# Fitting a nanobody to a pentatricopeptide repeat protein

A leucine sits on a helix in the company of charged and polar residues, a greasy spot on a surface rich in lysine. It belongs to our target, a pentatricopeptide repeat-containing protein from Rotaria, and the binder facing it is a 116-residue nanobody.

The target sequence: MLLFKINSYSIYRFQRLVSLYQKNNEILSISSSMKLNAALKKLLDSKQYKEALDLFDQKFEICTDFTIDMAIKACTMSNDYKRGFNIQKRLSSNSLNNPFIQVSLIRLYMQYGDVDSATRLFSSTAKKSNYIYTAMFKG

The starting nanobody: QLQLVESGGGLVQAGGSMRLSCAASGTLDILYMGWHRQAPGKQRELVAKIFFKSITYDDSVKGRFTISRDNTKNTVYLQMNSLKVEDTAVYYCAAKTLESPVENYWGQGTQVTVSS

Predicted starting complex, target first:
């Protein structure tokens, strides 16, 4: 009998608890990602690209698109193309659609000399901006 | 703040072995731990460092020294085998943290003296 008469107040309280749990996890994830991003930025500013990429690899699960963009730029600056291509393979569709990540990947391929891969990435972009066109022609 | 406490130094005959330990205390996220040494009249130089699974050795100690890390105790060890008089130096523990990833924190150092 009680199982069939779950009132709207009980459902509301359950949904509120789930929402609070999700919000708390999101806040904790944001804090950890902010600390990681700050550490990576300091390493990049000091031109310690290998150390930055090692840290990125160890903390990949909490990386944001900003973190990923820094890592790809570090690959380009340190000529670590193999790691840069491996990063691309691990990206979600949402990250691959991020214009900043797209530009950084295009620059990576252009500096490597793989114009075909840069062109394919450019052609697969759903929305092209002047920033993406600039990366293709400055590469 | 991060504090690094070295132990294990002292006097040892050439060909002998010695193990150094460095315990880190504090609330900081430790990324790298390692060992540097400074011989009389020389600059401080890297001996070995460890970050997760990545280990780097100076060429002069490869095959003789082994660095290891116990992450549960935030402790790094340096096992020094086949010691030479040239290994005589003050050995410094070093660490880098997430909040300070560029510059090392340093221990006070421990003297290692290798007699012939």
């Amino acid at each position: 009998m009680l199982l069939f008469k779950i009132n709207s107040y009980s459902i509301y309280r359950f949904q509120r608890l789930v929402s609070l749990y999700q919000k708390n996890n999101e806040i904790l994830s944001i804090s950890s990602s902010m600390k990681l991003n700050a550490a990576l930025k300091k390493l990049l500013d000091s031109k310690q690209y290998k150390e930055a990429l090692d840290l990125f690899d160890q903390k990949f699960e909490i990386c944001t698109d900003f973190t990923i963009d820094m890592a790809i730029k570090a690959c380009t600056m340190s000529n670590d193309y193999k790691r840069g291509f491996n990063i691309q393979k691990r990206l979600s569709s949402n990250s691959l659609n991020n214009p900043f990540i797209q530009v950084s990947l295009i620059r990576l391929y252009m500096q490597y000399g793989d114009v075909d891969s840069a062109t394919r990435l450019f052609s697969s972009t759903a929305k092209k901006s002047n920033y993406i066109y600039t990366a293709m022609f400055k590469g | 703040q991060l504090q690094l406490v070295e132990s294990g130094g002292g006097l040892v005959q050439a060909g002998g072995s010695m193990r150094l330990s460095c315990a880190a205390s504090g609330t900081l996220d430790i990324l790298y731990m390692g060992w540097h040494r400074q011989a009389p009249g020389k600059q401080r130089e890297l001996v070995a460092k460890i970050f997760f699974k990545s280990i780097t050795y100076d060429d002069s100690v490869k095959g003789r020294f082994t660095i290891s890390r116990d992450n549960t105790k935030n402790t790094v060890y340096l096992q020094m085998n086949s010691l030479k008089v040239e290994d005589t130096a003050v050995y410094y523990c070093a660490a880098k943290t997430l909040e300070s990833p560029v510059e090392n924190y340093w221990g006070q150092g421990t003297q290692v003296t290798v007699s012939s």

Positions are counted straight along each chain, without an antibody numbering scheme. Every structure here is a computer model, and every effect on binding is predicted from those models rather than measured.

That leucine is target L55. At the start, it meets L31 from the nanobody's first binding loop, CDR1. In CDR2, F51 lies against target D54, L55 and Q58, and F52 against Q58. CDR3 brings L98, E99, P101 and V102 to the target's stretch from K35 to S46, with L98 also reaching L55. Each mutant is compared with the baseline, the best design up to that point.

## 1. Position 101

What does P to R at position 101 do to binding? It is predicted to impair it severely. In the baseline, binder P101 nestles against target A39, K42 and L43, while the mutant cannot be placed reliably. Proline is compact and restrains the backbone, so a long, charged arginine may spoil both the fit and the loop's shape. Proline stays.

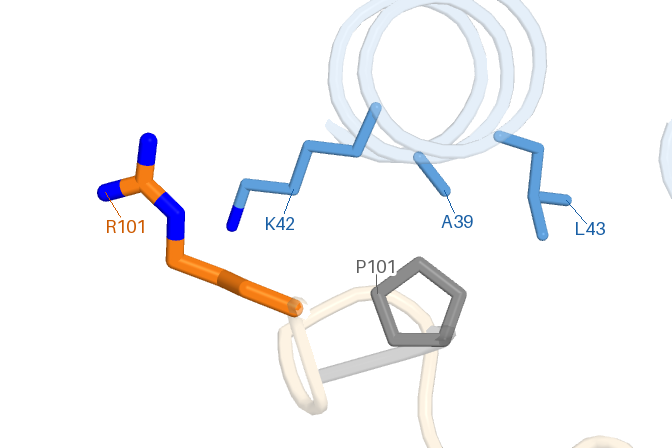
P to R at position 101, laid onto the baseline's pose, with the old side chain gray, the new one orange, and target A39, K42 and L43 blue. The close-ups each come from a single predicted structure, whose polar contacts are dashed; only those that persist from model to model count as bonds in the text.

## 2. Position 102

Is V to Q at position 102 positive, negative or neutral for affinity? Strongly negative, by prediction. Binder V102 rests on target K42, L43 and S46, and with glutamine the model finds no convincing arrangement. A small nonpolar side chain probably suits the leucine and the lysine's carbon stem better than a longer, polar one does. The baseline keeps valine.

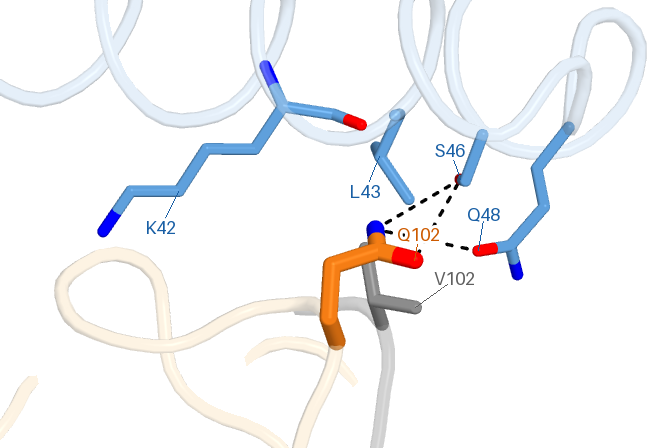
V to Q at position 102, with target K42, L43, S46 and Q48.

## 3. Positions 53 and 102

Does K to G at position 53, together with V to L at position 102, make a stronger binder? No, it is expected to be much weaker, and neither mutation is kept. Binder K53 has no consistent target partner, whereas V102 sits against K42, L43 and S46. The mutant's placement is uncertain. Leucine may be too bulky, or glycine may loosen CDR2, but the pair cannot tell us which matters.

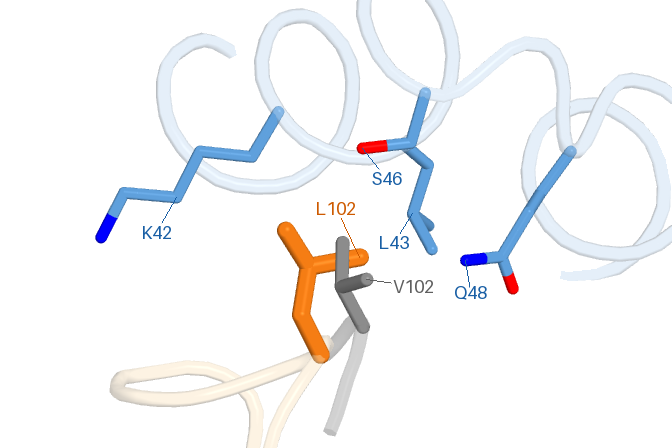
V to L at position 102, beside target K42, L43, S46 and Q48.

## 4. Position 32

How does Y to L at position 32 affect binding? It weakens predicted binding, so the baseline stands. Binder Y32 makes no lasting contact with the target, and the leucine mutant has no dependable pose to inspect. The contacts leave this loss unexplained.

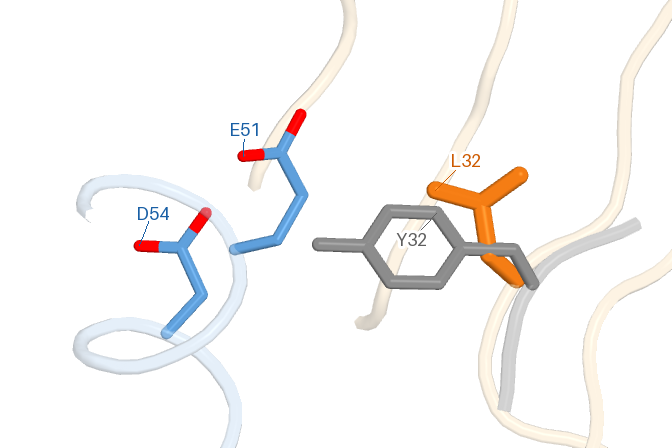
Y to L at position 32, with target E51 and D54.

## 5. Positions 29 and 54

How should we rate D to E at position 29 combined with S to R at position 54? As positive for computed affinity. Binder D29 has no regular partner, but E29, one carbon longer, forms a salt bridge with target K59. Binder S54 only grazes target D54, while R54 makes a salt bridge with it and leans on K50, although it also approaches the positive charge of target R83.

Longer side chains seem to bring opposite charges within reach, though neither mutation can take the credit alone. Both enter the baseline.

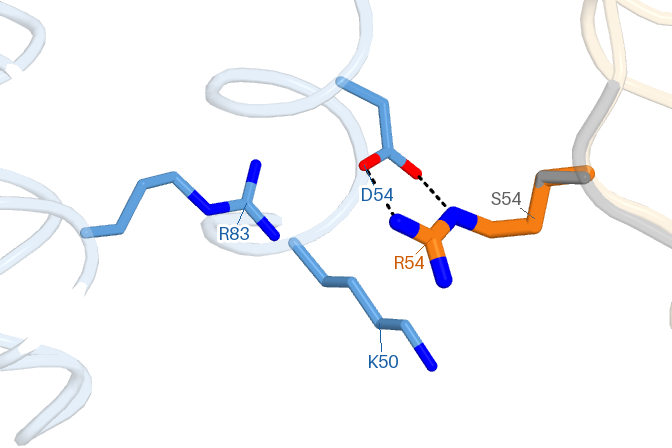
S to R at position 54, with target K50, D54 and R83.

## 6. Positions 31 and 98

Is the mutant with L to I at position 31 and L to T at position 98 a stronger binder? No, it is predicted to be far weaker. Binder L31 and L98 both touch target L55, and L98 also meets K35 and A39. The mutant yields no trustworthy pose. Both replacements branch close to the backbone, and threonine is shorter and more polar, so either could disturb the nonpolar cover over L55. The leucines remain.

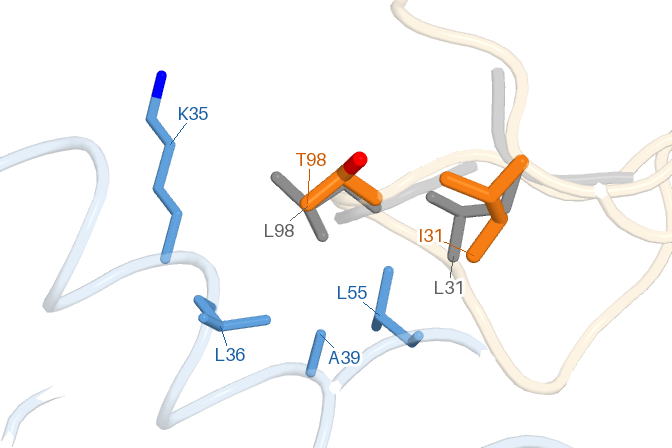
L to T at position 98 and L to I at position 31, with target K35, L36, A39 and L55.

## 7. Position 52

What happens to binding with F to L at position 52? It improves in the model. Binder F52 contacts only target Q58, whereas L52 fits against D54, L55 and Q58. Elsewhere, binder L98 loses touch with target K35. The smaller, more flexible leucine apparently settles along the helix better than a flat ring, and it joins the baseline.

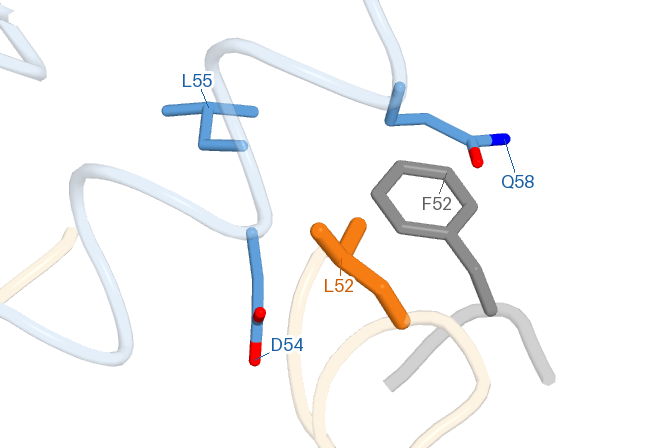
F to L at position 52, with target D54, L55 and Q58.

## 8. Position 101

Is P to L at position 101 good, bad or neutral for affinity? Very bad, according to the prediction. Binder P101 fits against target A39, K42 and L43, but the leucine mutant has no clear docking position. Since leucine fares poorly just as arginine does, nonpolar character alone seems insufficient, and proline's size or rigidity probably matters. Proline is retained.

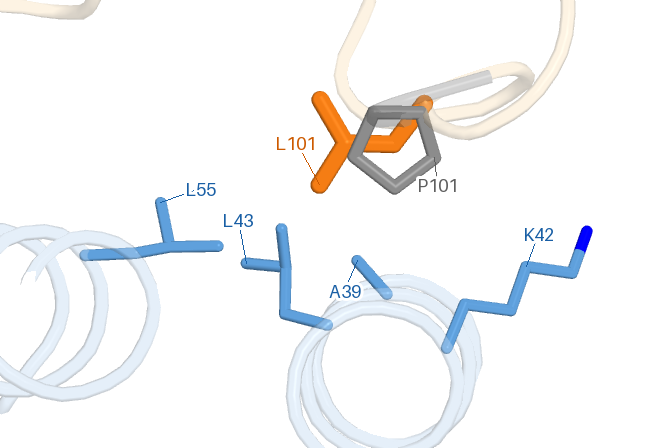
P to L at position 101, with target A39, K42, L43 and L55.

## 9. Position 32

Does Y to Q at position 32 give a stronger binder? Yes, it is computed to be stronger, and Q32 is carried forward. Neither tyrosine nor glutamine holds a steady contact with the target, so the interface offers no direct explanation. Given the loss with leucine, this position may influence the nanobody's own loops in a way that suits a polar side chain, but that is a guess.

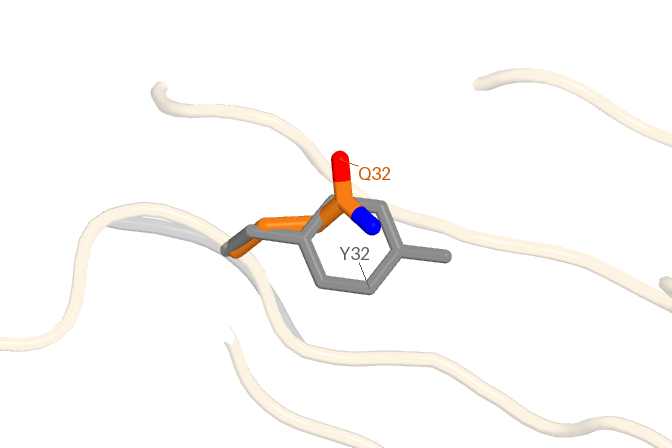
Y to Q at position 32, with no target residue near enough to draw.

## 10. Position 98

What does L to D at position 98 do to binding? It is expected to impair it. Binder L98 lies against target A39 and L55, and aspartate trades those contacts for a salt bridge with target K35. The new charge pair apparently fails to repay the lost hydrophobic packing, perhaps because charged groups are already well served by water. Leucine stays.

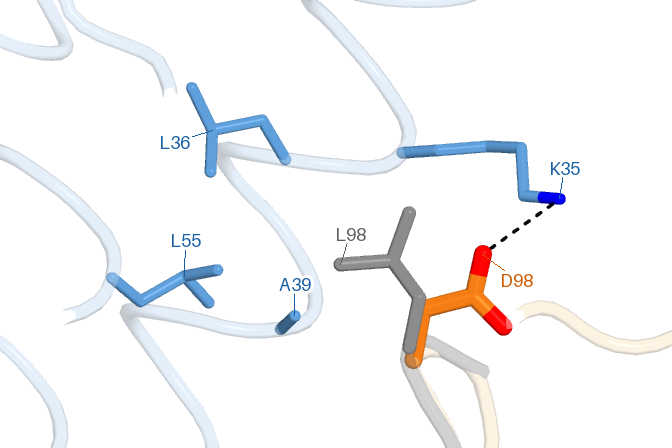
L to D at position 98, with target K35, L36, A39 and L55.

## 11. Position 52

Does L to Y at position 52 count for or against affinity, or neither? Against, in the model. Binder L52 touches target D54, L55 and Q58, while tyrosine keeps L55 and Q58 but loses D54. Phenylalanine also misses D54, which suggests that aromatic rings fit this spot less well. The baseline holds on to leucine.

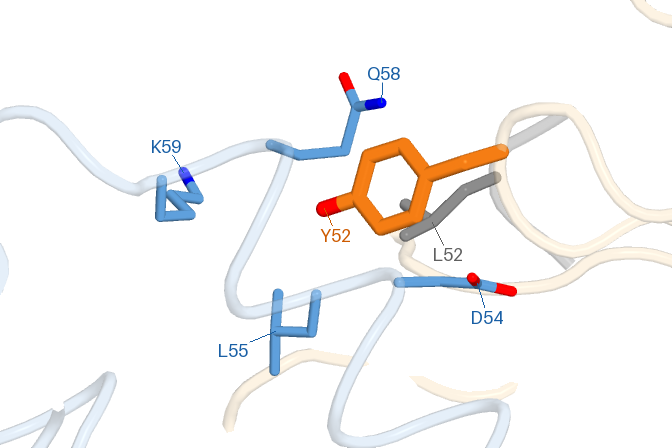
L to Y at position 52, with target D54, L55, Q58 and K59.

## 12. Position 51

Is the nanobody a stronger binder with F to L at position 51? No, its predicted binding is much weaker. In the current baseline, binder F51 rests on target E51 and D54. Leucine keeps E51 and makes a backbone hydrogen bond to Q58, but gives up D54. Its neighbours change too: binder R54 gains packing against target D54, and binder L52 loses target L55.

The ring may help seat all of CDR2, so F51 is kept. Notice that the same swap has the opposite effect one position along.

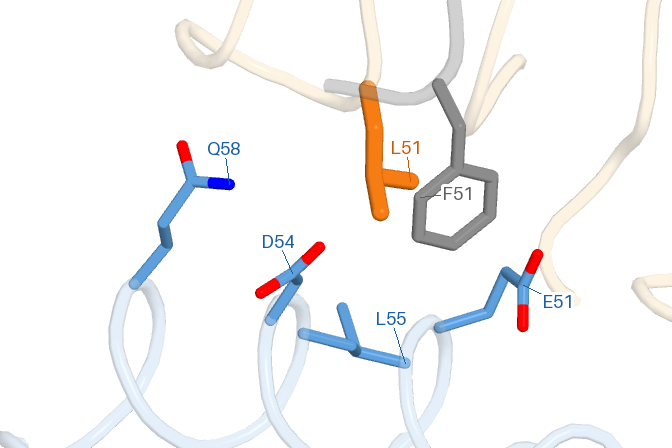
F to L at position 51, with target E51, D54, L55 and Q58.

## 13. Position 29

How does binding respond to E to M at position 29? Computed binding falls. Methionine still touches target K59, but cannot form the salt bridge that binder E29 makes. Binder L98 regains contact with target K35, evidently without making up the difference. Charge seems to matter here as well as reach, and glutamate remains.

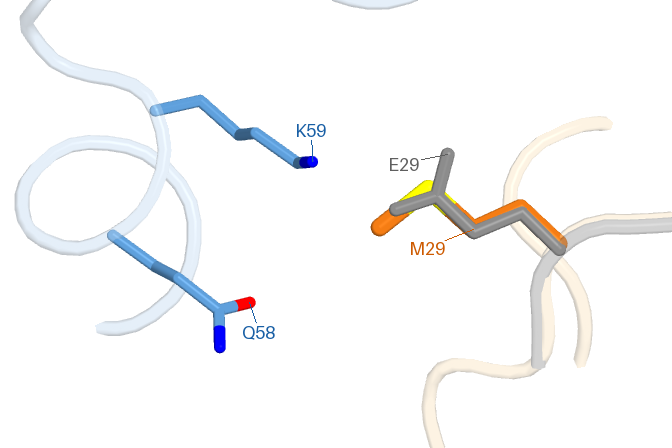
E to M at position 29, with target Q58 and K59.

## 14. Position 101

Is P to E at position 101 positive, negative or neutral for affinity? The prediction is sharply negative. Binder P101 contacts target A39, K42 and L43, whereas glutamate lies against A38 and K42 and forms a salt bridge with the lysine.

The changes spread. Binder E103 also pairs with target K42, and binder L98 moves from A39 to K35 and L36. Binder F51 loses target D54, and E99 loses its backbone hydrogen bond to K42. The new salt bridges appear to come at the expense of the overall fit, so proline stays.

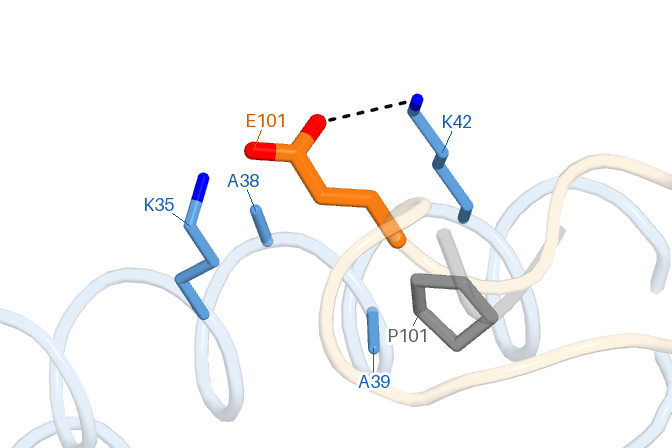
P to E at position 101, with the old binder laid onto the new pose beside target K35, A38, A39 and K42.

## 15. Positions 54 and 99

Do R to N at position 54 and E to W at position 99 make a stronger binder? No, a weaker one is predicted, and both are set aside. Binder N54 hydrogen-bonds to target D54, replacing arginine's salt bridge and its packing on K50. Binder W99 keeps the backbone hydrogen bond to target K42, but lacks the salt bridge that E99 makes with K35 in this baseline. Either lost charge pair could be responsible.

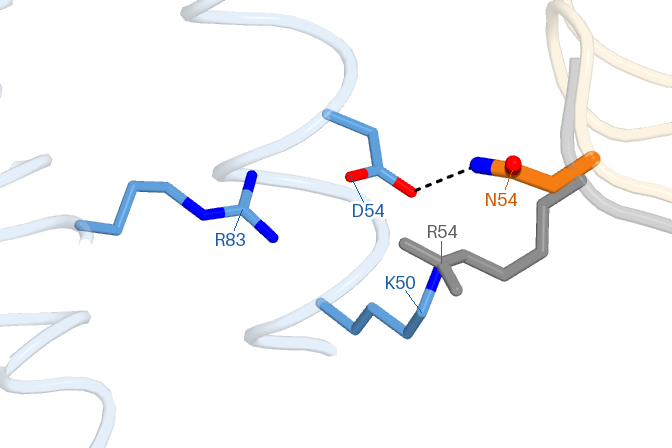
R to N at position 54, with target K50, D54 and R83.

## 16. Positions 54 and 96

What do R to A at position 54 and K to Y at position 96 do to binding? Together they greatly impair modelled binding, and the baseline is unchanged. Binder R54 pairs with target D54, while binder K96 only brushes target Q48. No reliable pose emerges for the mutant. Alanine removes the positive charge near target K50 and R83 but cannot make the salt bridge. That is a plausible cost, though tyrosine may contribute too.

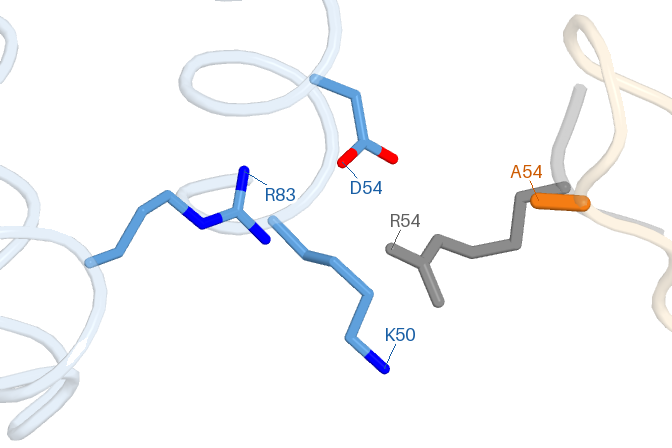
R to A at position 54, laid onto the baseline's pose, with target K50, D54 and R83.

## 17. Position 52

How does L to I at position 52 rate for affinity? Most likely neutral, as predicted binding is about the same. Like binder L52, isoleucine contacts target D54, L55 and Q58, so this spot seems to accept either branching pattern. With no clear gain, leucine stays.

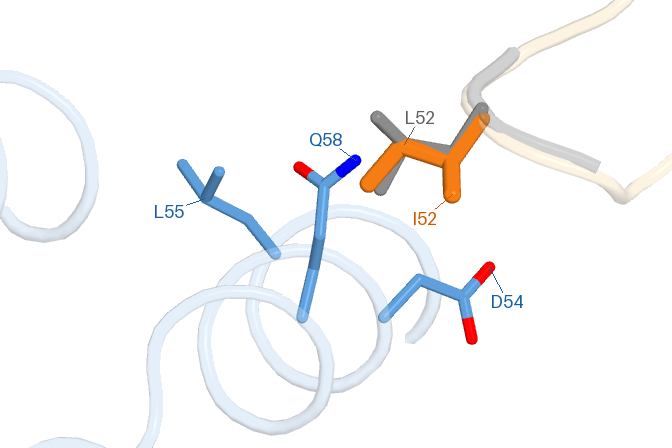
L to I at position 52, with target D54, L55 and Q58.

## What this target wants

The best design combines D to E at position 29, Y to Q at position 32, F to L at position 52 and S to R at position 54. Its predicted binding is far better than the start's, and its interface is modelled with confidence.

Its sequence: QLQLVESGGGLVQAGGSMRLSCAASGTLEILQMGWHRQAPGKQRELVAKIFLKRITYDDSVKGRFTISRDNTKNTVYLQMNSLKVEDTAVYYCAAKTLESPVENYWGQGTQVTVSS

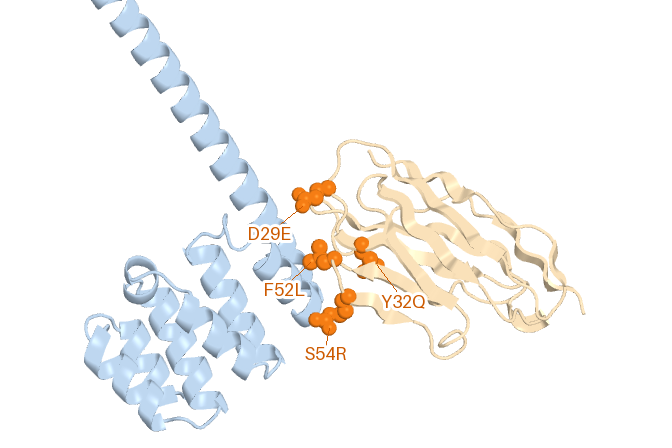
The whole final complex, with the target pale blue, the binder pale orange and the side chains that differ from the start as orange spheres.

The predictions favor a closely fitted nonpolar centre. Binder L31, L98 and a leucine or isoleucine at 52 gather around target L55, with the ring of F51 alongside. Compact P101 and V102 cover target K42 and L43.

Around that centre, they favor long side chains of complementary charge: binder E29 for target K59, R54 for target D54, and E99 for target K35, with E29 the only one tested alone. Glutamine is preferred at binder position 32, for reasons the contacts do not reveal.

They argue against replacing P101, putting longer side chains at 102, removing the ring at 51 or placing one at 52. They also discourage giving up nonpolar packing at 98 or 101 to gain a salt bridge, however inviting the target's lysines look.